User: How does a small helical binder hold a site where acidic and basic side chains sit beside greasy helix surface and exposed loops? The target is a eukaryotic DUF2470 domain-containing protein, and the binder has 90 residues.

Target sequence: MSDQQEAVKQRIMKHMNEDHADSLSAYLQHYHGLSTGEIKQAQLTDLSDEGMYITPDTAAGHSYLVKFTPPLQNLEGIRPRVIAMAKEAQEGIKG

Starting binder: SDEAIIRKMMKRARKMKRKLRKVRRELKRVRKKLKRKGGESERLDREIERLKERIRRMKERFMKRVMEEMKGVLSPASLEELEILIEWAL

Advisor: It has to balance charge pairing and hydrogen bonds, which compete with water, against nonpolar packing, which needs a close fit. The site includes target E18, D19 and D22, a loop carrying K40 and Q41, and a helical patch around H15, M16, V82 and I83. All structures and binding effects here are model predictions, not experimental findings.

User: The first trial is A4E/A89V. Binder A4 has no steady target contact, and A89 grazes target H15 and D19. Is that a stronger binder, a weaker binder, or no change?

Advisor: No change is predicted, so the starting design remains the current lead. E4 makes no lasting contact, and V89 grazes the same residues as alanine. Both positions appear peripheral.

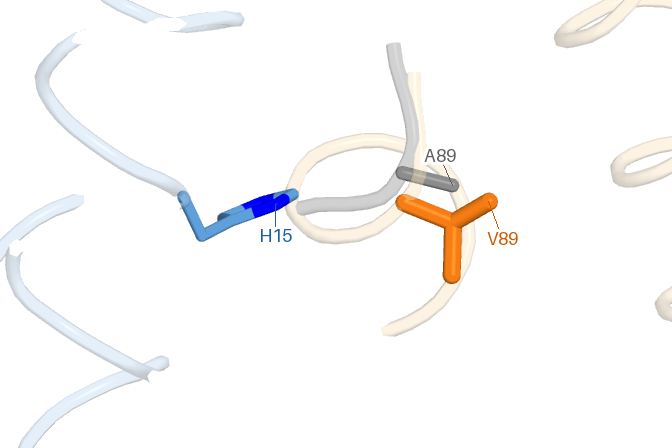
A89V near target H15, with the old side chain gray, the new one orange and the target's residues blue. Each close-up shows one of several predicted models, with close polar atoms joined by dashes; the discussion ignores those that don't recur across predictions.

User: Binder L34, in helix 1, just brushes target K40. Before I order L34F, does it hurt binding?

Advisor: No, it is predicted to be essentially neutral and is not kept. F34 still only brushes K40, so the ring seems to find little extra surface. A salt bridge appears between binder E49 and target K40, without evident benefit.

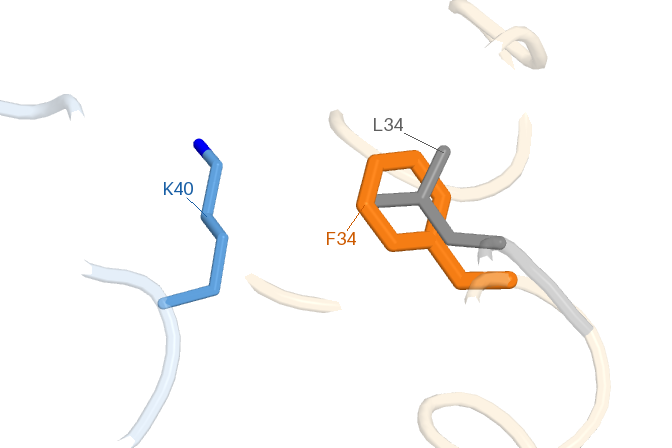
L34F beside target K40.

User: Would R31F/R56S/I84N strengthen the grip? Binder R31 hydrogen-bonds to the target K40 backbone and packs against Q41, R56 has no steady contact, and I84 rests on target I83.

Advisor: Yes, predicted binding strengthens, and this becomes the current lead. F31 lies against target K40, Q41 and D57, S56 makes no contact, and N84 only skims target I83 and K87. Binder R21 gains a salt bridge to target D19 and binder E87 packs against target K87, while binder W88 loses packing on target I12 and M16. A ring covering the loop is a plausible benefit, but this trial cannot separate the replacements.

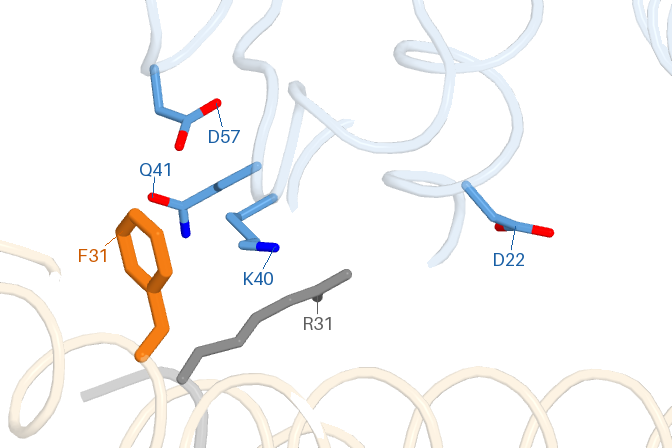
R31F with target D22, K40, Q41 and D57.

User: Binder K17 forms a salt bridge with target D19, and L34 grazes target K40. Does K17E/L34V hold the target more firmly than the current lead?

Advisor: No, less firmly in the model, so both are dropped. E17 puts a negative charge beside target D19, and binder R21 loses its bridge to that aspartate. V34 still grazes K40. Repulsion is the likely cause, though the valine may contribute.

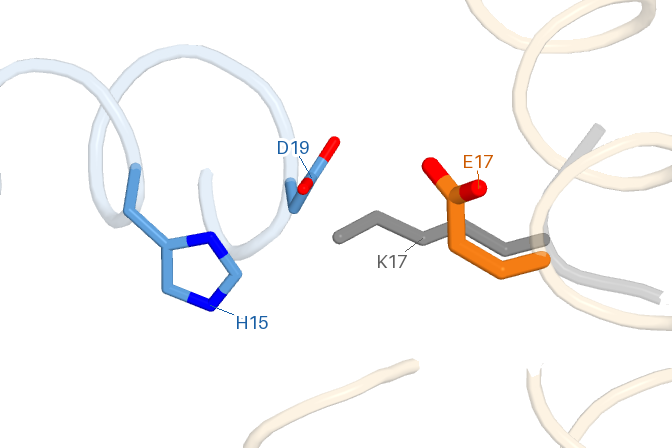
K17E near target H15 and D19.

User: In I48M/E81Q, binder I48 of helix 2 only lightly touches target K40, and E81 has no steady contact. Stronger, weaker or unchanged?

Advisor: Stronger by prediction, and both enter the current lead. M48 packs against target K40, perhaps because its flexible chain can follow the lysine's nonpolar stem. Q81 makes no contact, while binder E87 trades packing on target K87 for a salt bridge. Either replacement could be responsible.

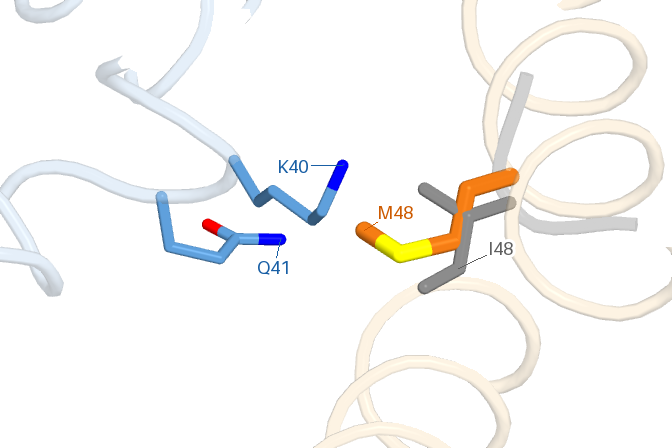
I48M with target K40 and Q41.

User: Binder K33 makes no lasting contact with the target. Would ordering K33E cost me any binding?

Advisor: No, the predicted effect is about neutral, and K33 stays. E33 is also out of contact, which probably explains why the charge reversal is tolerated. A bridge from binder E83 to target K87 appears without improving the outcome.

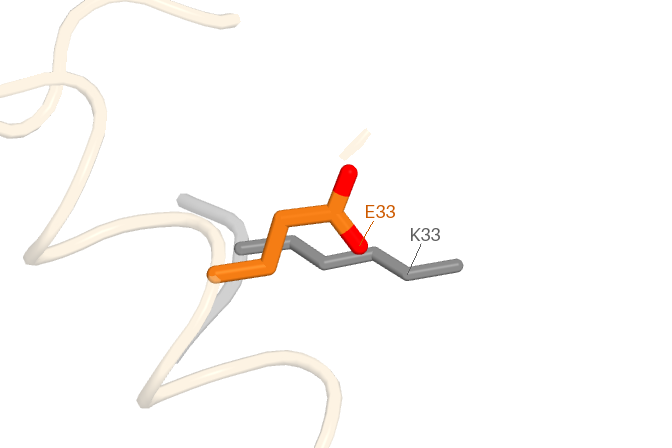
K33E, with no target residue close enough to be drawn.

User: Would F31M/E83S tighten the hold? Binder F31 covers target K40, Q41 and D57, and binder E83 grazes target K87.

Advisor: No, it weakens the modelled grip, and neither is kept. M31 packs only on Q41, and S83 has no steady contact. Salt bridges from binder R21 to target E18 and from binder E87 to target K87 also disappear. Reduced loop coverage may matter, although the serine's share is unknown.

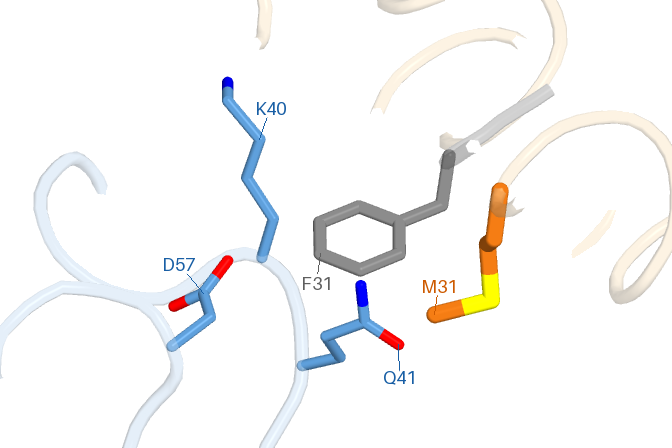
F31M with target K40, Q41 and D57.

User: Binder F31 sits on that same patch, and M48 rests against target K40. Does F31L/M48Y leave the target more firmly bound?

Advisor: No, less firmly according to the prediction, so the current lead stands. L31 keeps K40 and Q41 but misses D57. Y48 packs on K40 and hydrogen-bonds to its backbone, while binder K52 loses its own bond to that backbone. Binder W88 regains target I12, but binder E87 loses its bridge to target K87. A poorer fit around the loop is plausible, from either replacement or both.

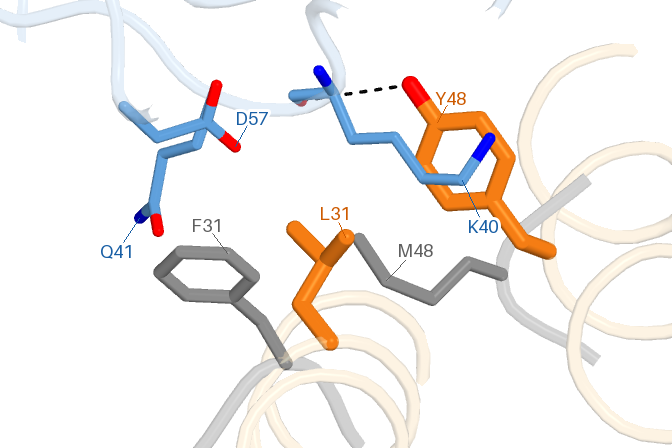
F31L/M48Y with target K40, Q41 and D57.

User: Binder K17 pairs with target D19, while binder E87 packs on target I83 and bridges to target K87. Where does K17H/E87D fall: stronger, weaker or unchanged?

Advisor: Unchanged in the model, and it is not carried forward. H17 packs against D19 and hydrogen-bonds to it, and D87 keeps the glutamate's contacts. Binder R21 loses its bridges to target E18 and D19, which suggests that not every charge pair here is essential.

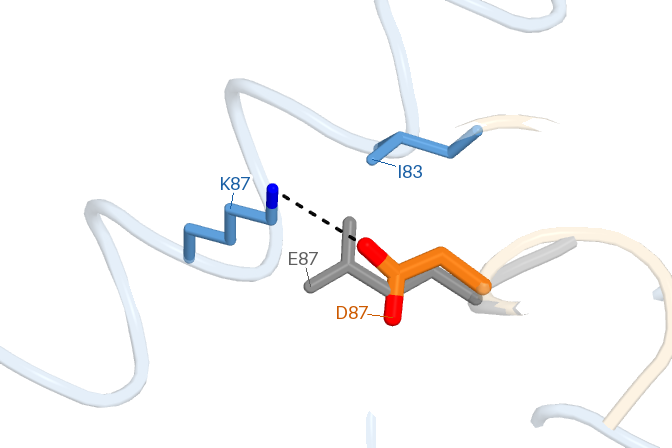
E87D with target I83 and K87.

User: Before I order E87L, does it hurt binding? Binder E87, in helix 3, has that packing on target I83 and the bridge to target K87.

Advisor: No, it is predicted to help, and it joins the current lead. L87 keeps the packing on I83 and gives up the salt bridge. Since this replacement comes alone, the gain belongs to it. Leucine probably suits the greasy isoleucine better than either acid does, and an exposed charge pair may be worth little in water.

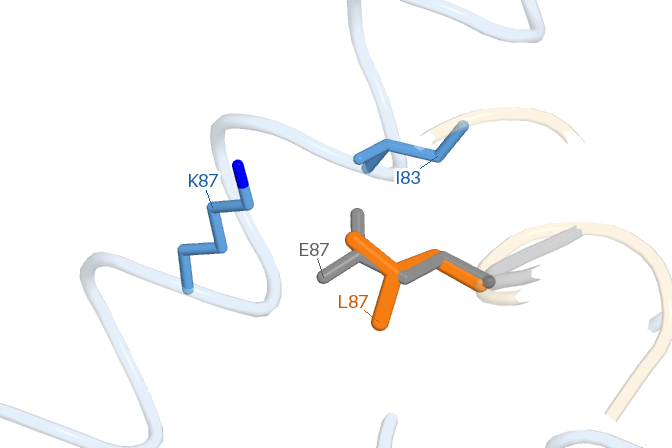
E87L with target I83 and K87.

User: Binder W88 packs against target H15, M16, R79 and V82, with backbone hydrogen bonds to H15 and H20. Would W88N strengthen the grip?

Advisor: No, predicted binding is far weaker, so W88 stays. N88 retains the backbone bonds but packs only on R79, and binder R24 switches its salt bridge from target D19 to D22. The large indole appears to be an anchor, filling space that a small polar side chain cannot.

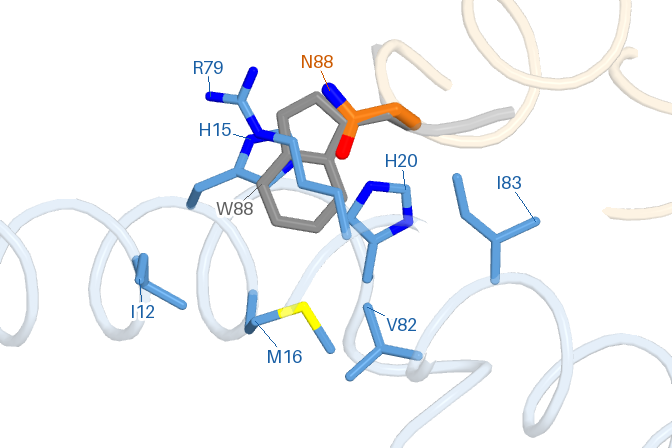
W88N with target I12, H15, M16, H20, R79, V82 and I83.

User: What about K17R, at the binder lysine that bridges to target D19? Is the target held more firmly?

Advisor: No, about as firmly in the model, and lysine is retained. R17 packs against D19 without the salt bridge. Together with the histidine variant, this suggests that the position accepts several neighbors for the aspartate.

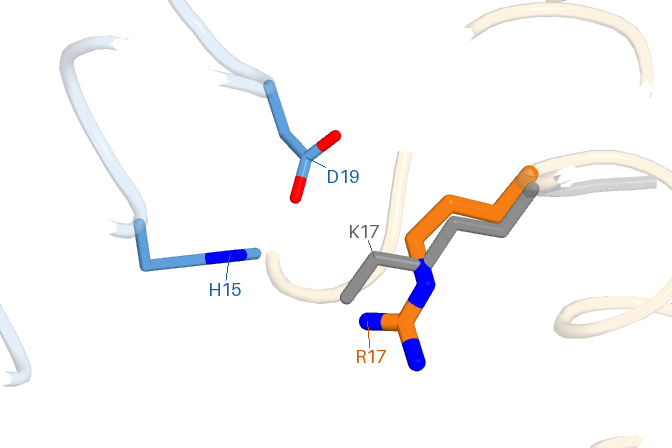
K17R near target H15 and D19.

User: Binder K52 hydrogen-bonds to the backbone of target K40. Is K52G a stronger binder, a weaker one, or the same?

Advisor: A weaker one by prediction, so it is discarded. G52 has no steady contact, and binder M48 stops packing on K40, although binder R24 gains a bridge to target D22. The lysine probably helps seat the loop, and glycine may also loosen helix 2.

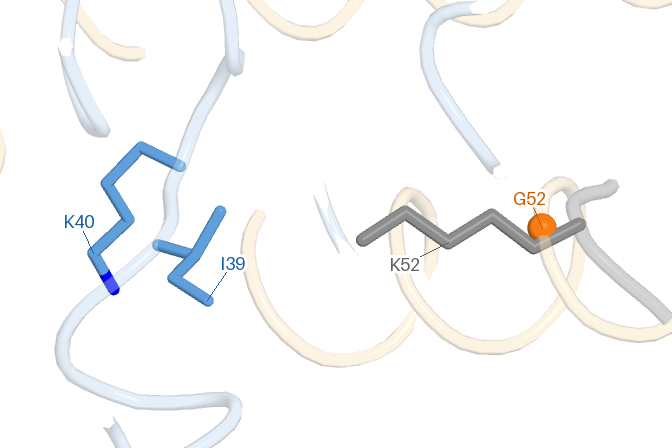
K52G near target I39 and K40.

User: Does R24K/F31Y/L90V hurt binding? Binder R24 meets target D19 through packing, a salt bridge and a hydrogen bond to its backbone. Binder F31 covers target K40, Q41 and D57, and L90 grazes target D19 and H20.

Advisor: Yes, predicted binding suffers, and none is kept. K24 retains only the backbone bond. Y31 packs on K40 and Q41 but now hydrogen-bonds to D57 instead of packing on it, and V90 grazes as before. Losing arginine's broad contact or adding a hydroxyl could be costly, but these effects are not separated.

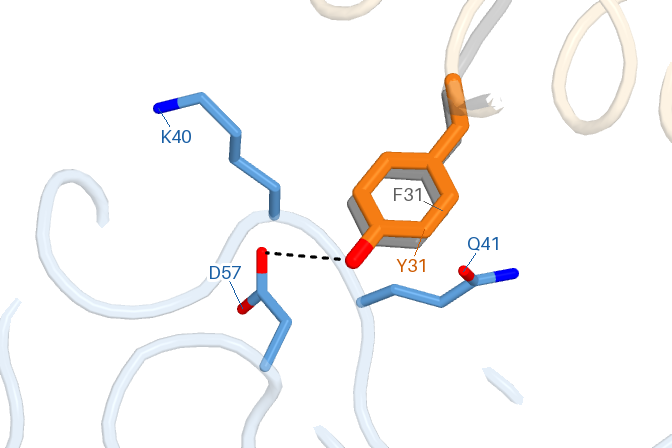
F31Y with target K40, Q41 and D57.

User: F31R alone restores the starting residue where the binder's ring covers target K40, Q41 and D57. Would that improve the grip?

Advisor: No, the computed grip weakens, so F31 stays. R31 packs on and hydrogen-bonds to Q41 only. Binder L34 loses its packing on target K40, and binder R21 its bridge to target E18. New contacts from binder E83 and N84 to target K87, and from N84 to target I83, do not compensate. This isolates a preference for phenylalanine over arginine, probably for its broad nonpolar face.

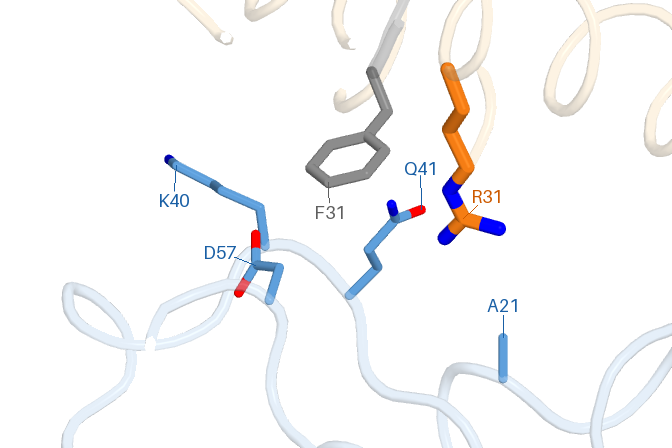
F31R with target A21, K40, Q41 and D57.

User: Binder D45 bridges to target K40, A89 skims target H15 and D19, and L90 skims target D19 and H20. Does D45P/A89V/L90K bind more firmly than the current lead?

Advisor: No, far less firmly by prediction, and it is set aside. The model finds no reliable arrangement, so new contacts cannot be described. Proline removes the charge partner for K40 and may distort helix 2. A89V is tolerated in the first trial, which points toward P45 or K90 without deciding between them.

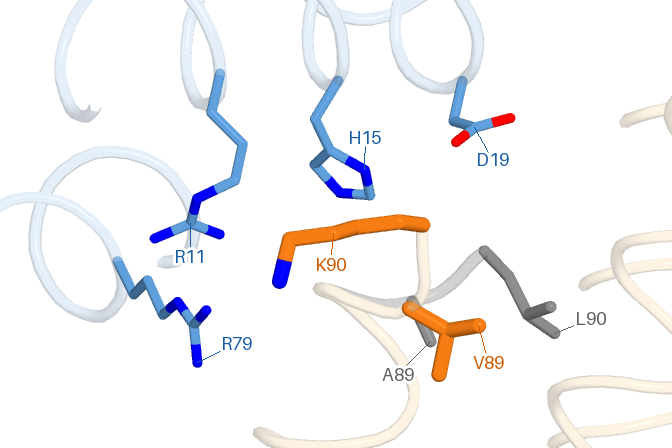
L90K and A89V, laid onto the earlier design's pose, with target R11, H15, D19 and R79.

User: In K17S/R24N/L90H, binder K17 and R24 both bridge to target D19, while L90 lightly touches target D19 and H20. Stronger, weaker or no change?

Advisor: Far weaker in the model, so the current lead is unchanged. The placement on the target is too uncertain for contacts to be read. Removing two long basic side chains from the acidic patch is a plausible cause, though H90 may contribute.

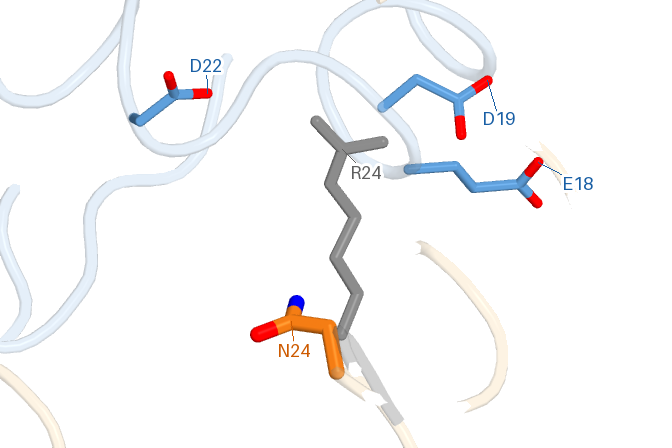
R24N, laid onto the earlier design's pose, with target E18, D19 and D22.

User: Binder M48 lies against target K40. If I order M48E, does binding suffer?

Advisor: Yes, predicted binding drops, and M48 stays. E48 still packs on K40 but forms no salt bridge, and binder L34 loses its packing there. The position seems to face the lysine's nonpolar stem, where a carboxylate would shed water for little return.

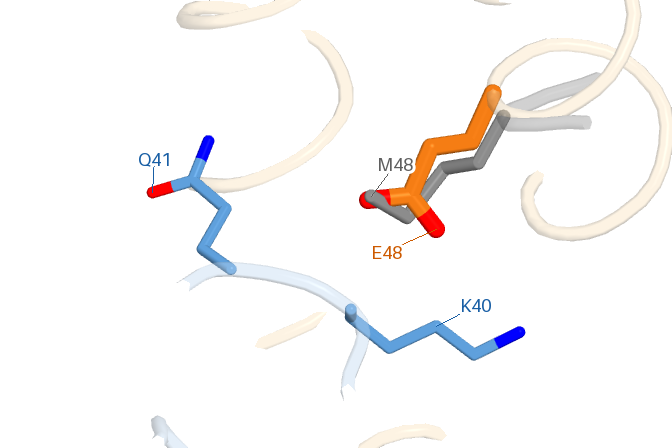
M48E with target K40 and Q41.

User: Which design is best overall, and what does this target want?

Advisor: The best carries R31F/I48M/R56S/E81Q/I84N/E87L. Its predicted binding is far better than the starting design's, with a confidently modelled interface.

Final binder: SDEAIIRKMMKRARKMKRKLRKVRRELKRVFKKLKRKGGESERLDREMERLKERISRMKERFMKRVMEEMKGVLSPASLEQLENLILWAL

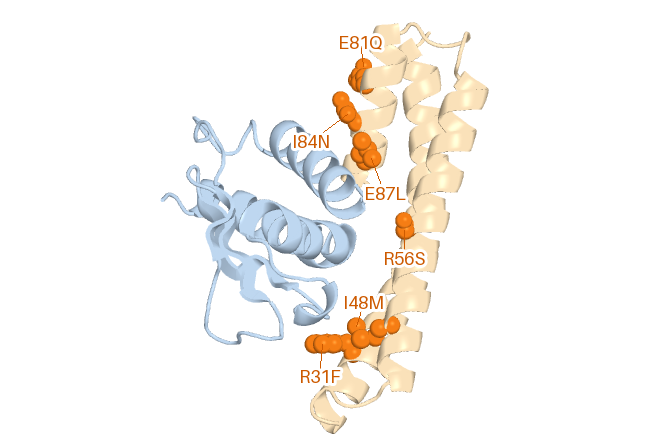
The whole final complex, with the target pale blue, the binder pale orange and side chains that differ from the start as orange spheres.

On the target's helical patch, the predictions favor tryptophan at binder position 88, against target H15, M16, R79 and V82, and leucine at position 87, against target I83.

Around the target K40 loop, they favor binder F31 across K40, Q41 and D57, with L34 and M48 packing on the lysine, D45 pairing with its charge and K52 bonding to its backbone. Every variant replacing F31 fares worse, though only arginine is tested alone.

At target E18, D19 and D22, they favor a basic surface, supplied by binder K17, R21, R24 and K59. Position 17 also tolerates arginine or histidine. Binder S56, Q81 and N84 arrive alongside other replacements and have no demonstrated benefit of their own.

The predictions argue against a small polar residue at binder position 88, glycine at 52, glutamate at 48 and arginine at 31. Less certainly, because other replacements accompany them, they disfavor an acid at 17, proline at 45 and removing the charges at 17 and 24 together.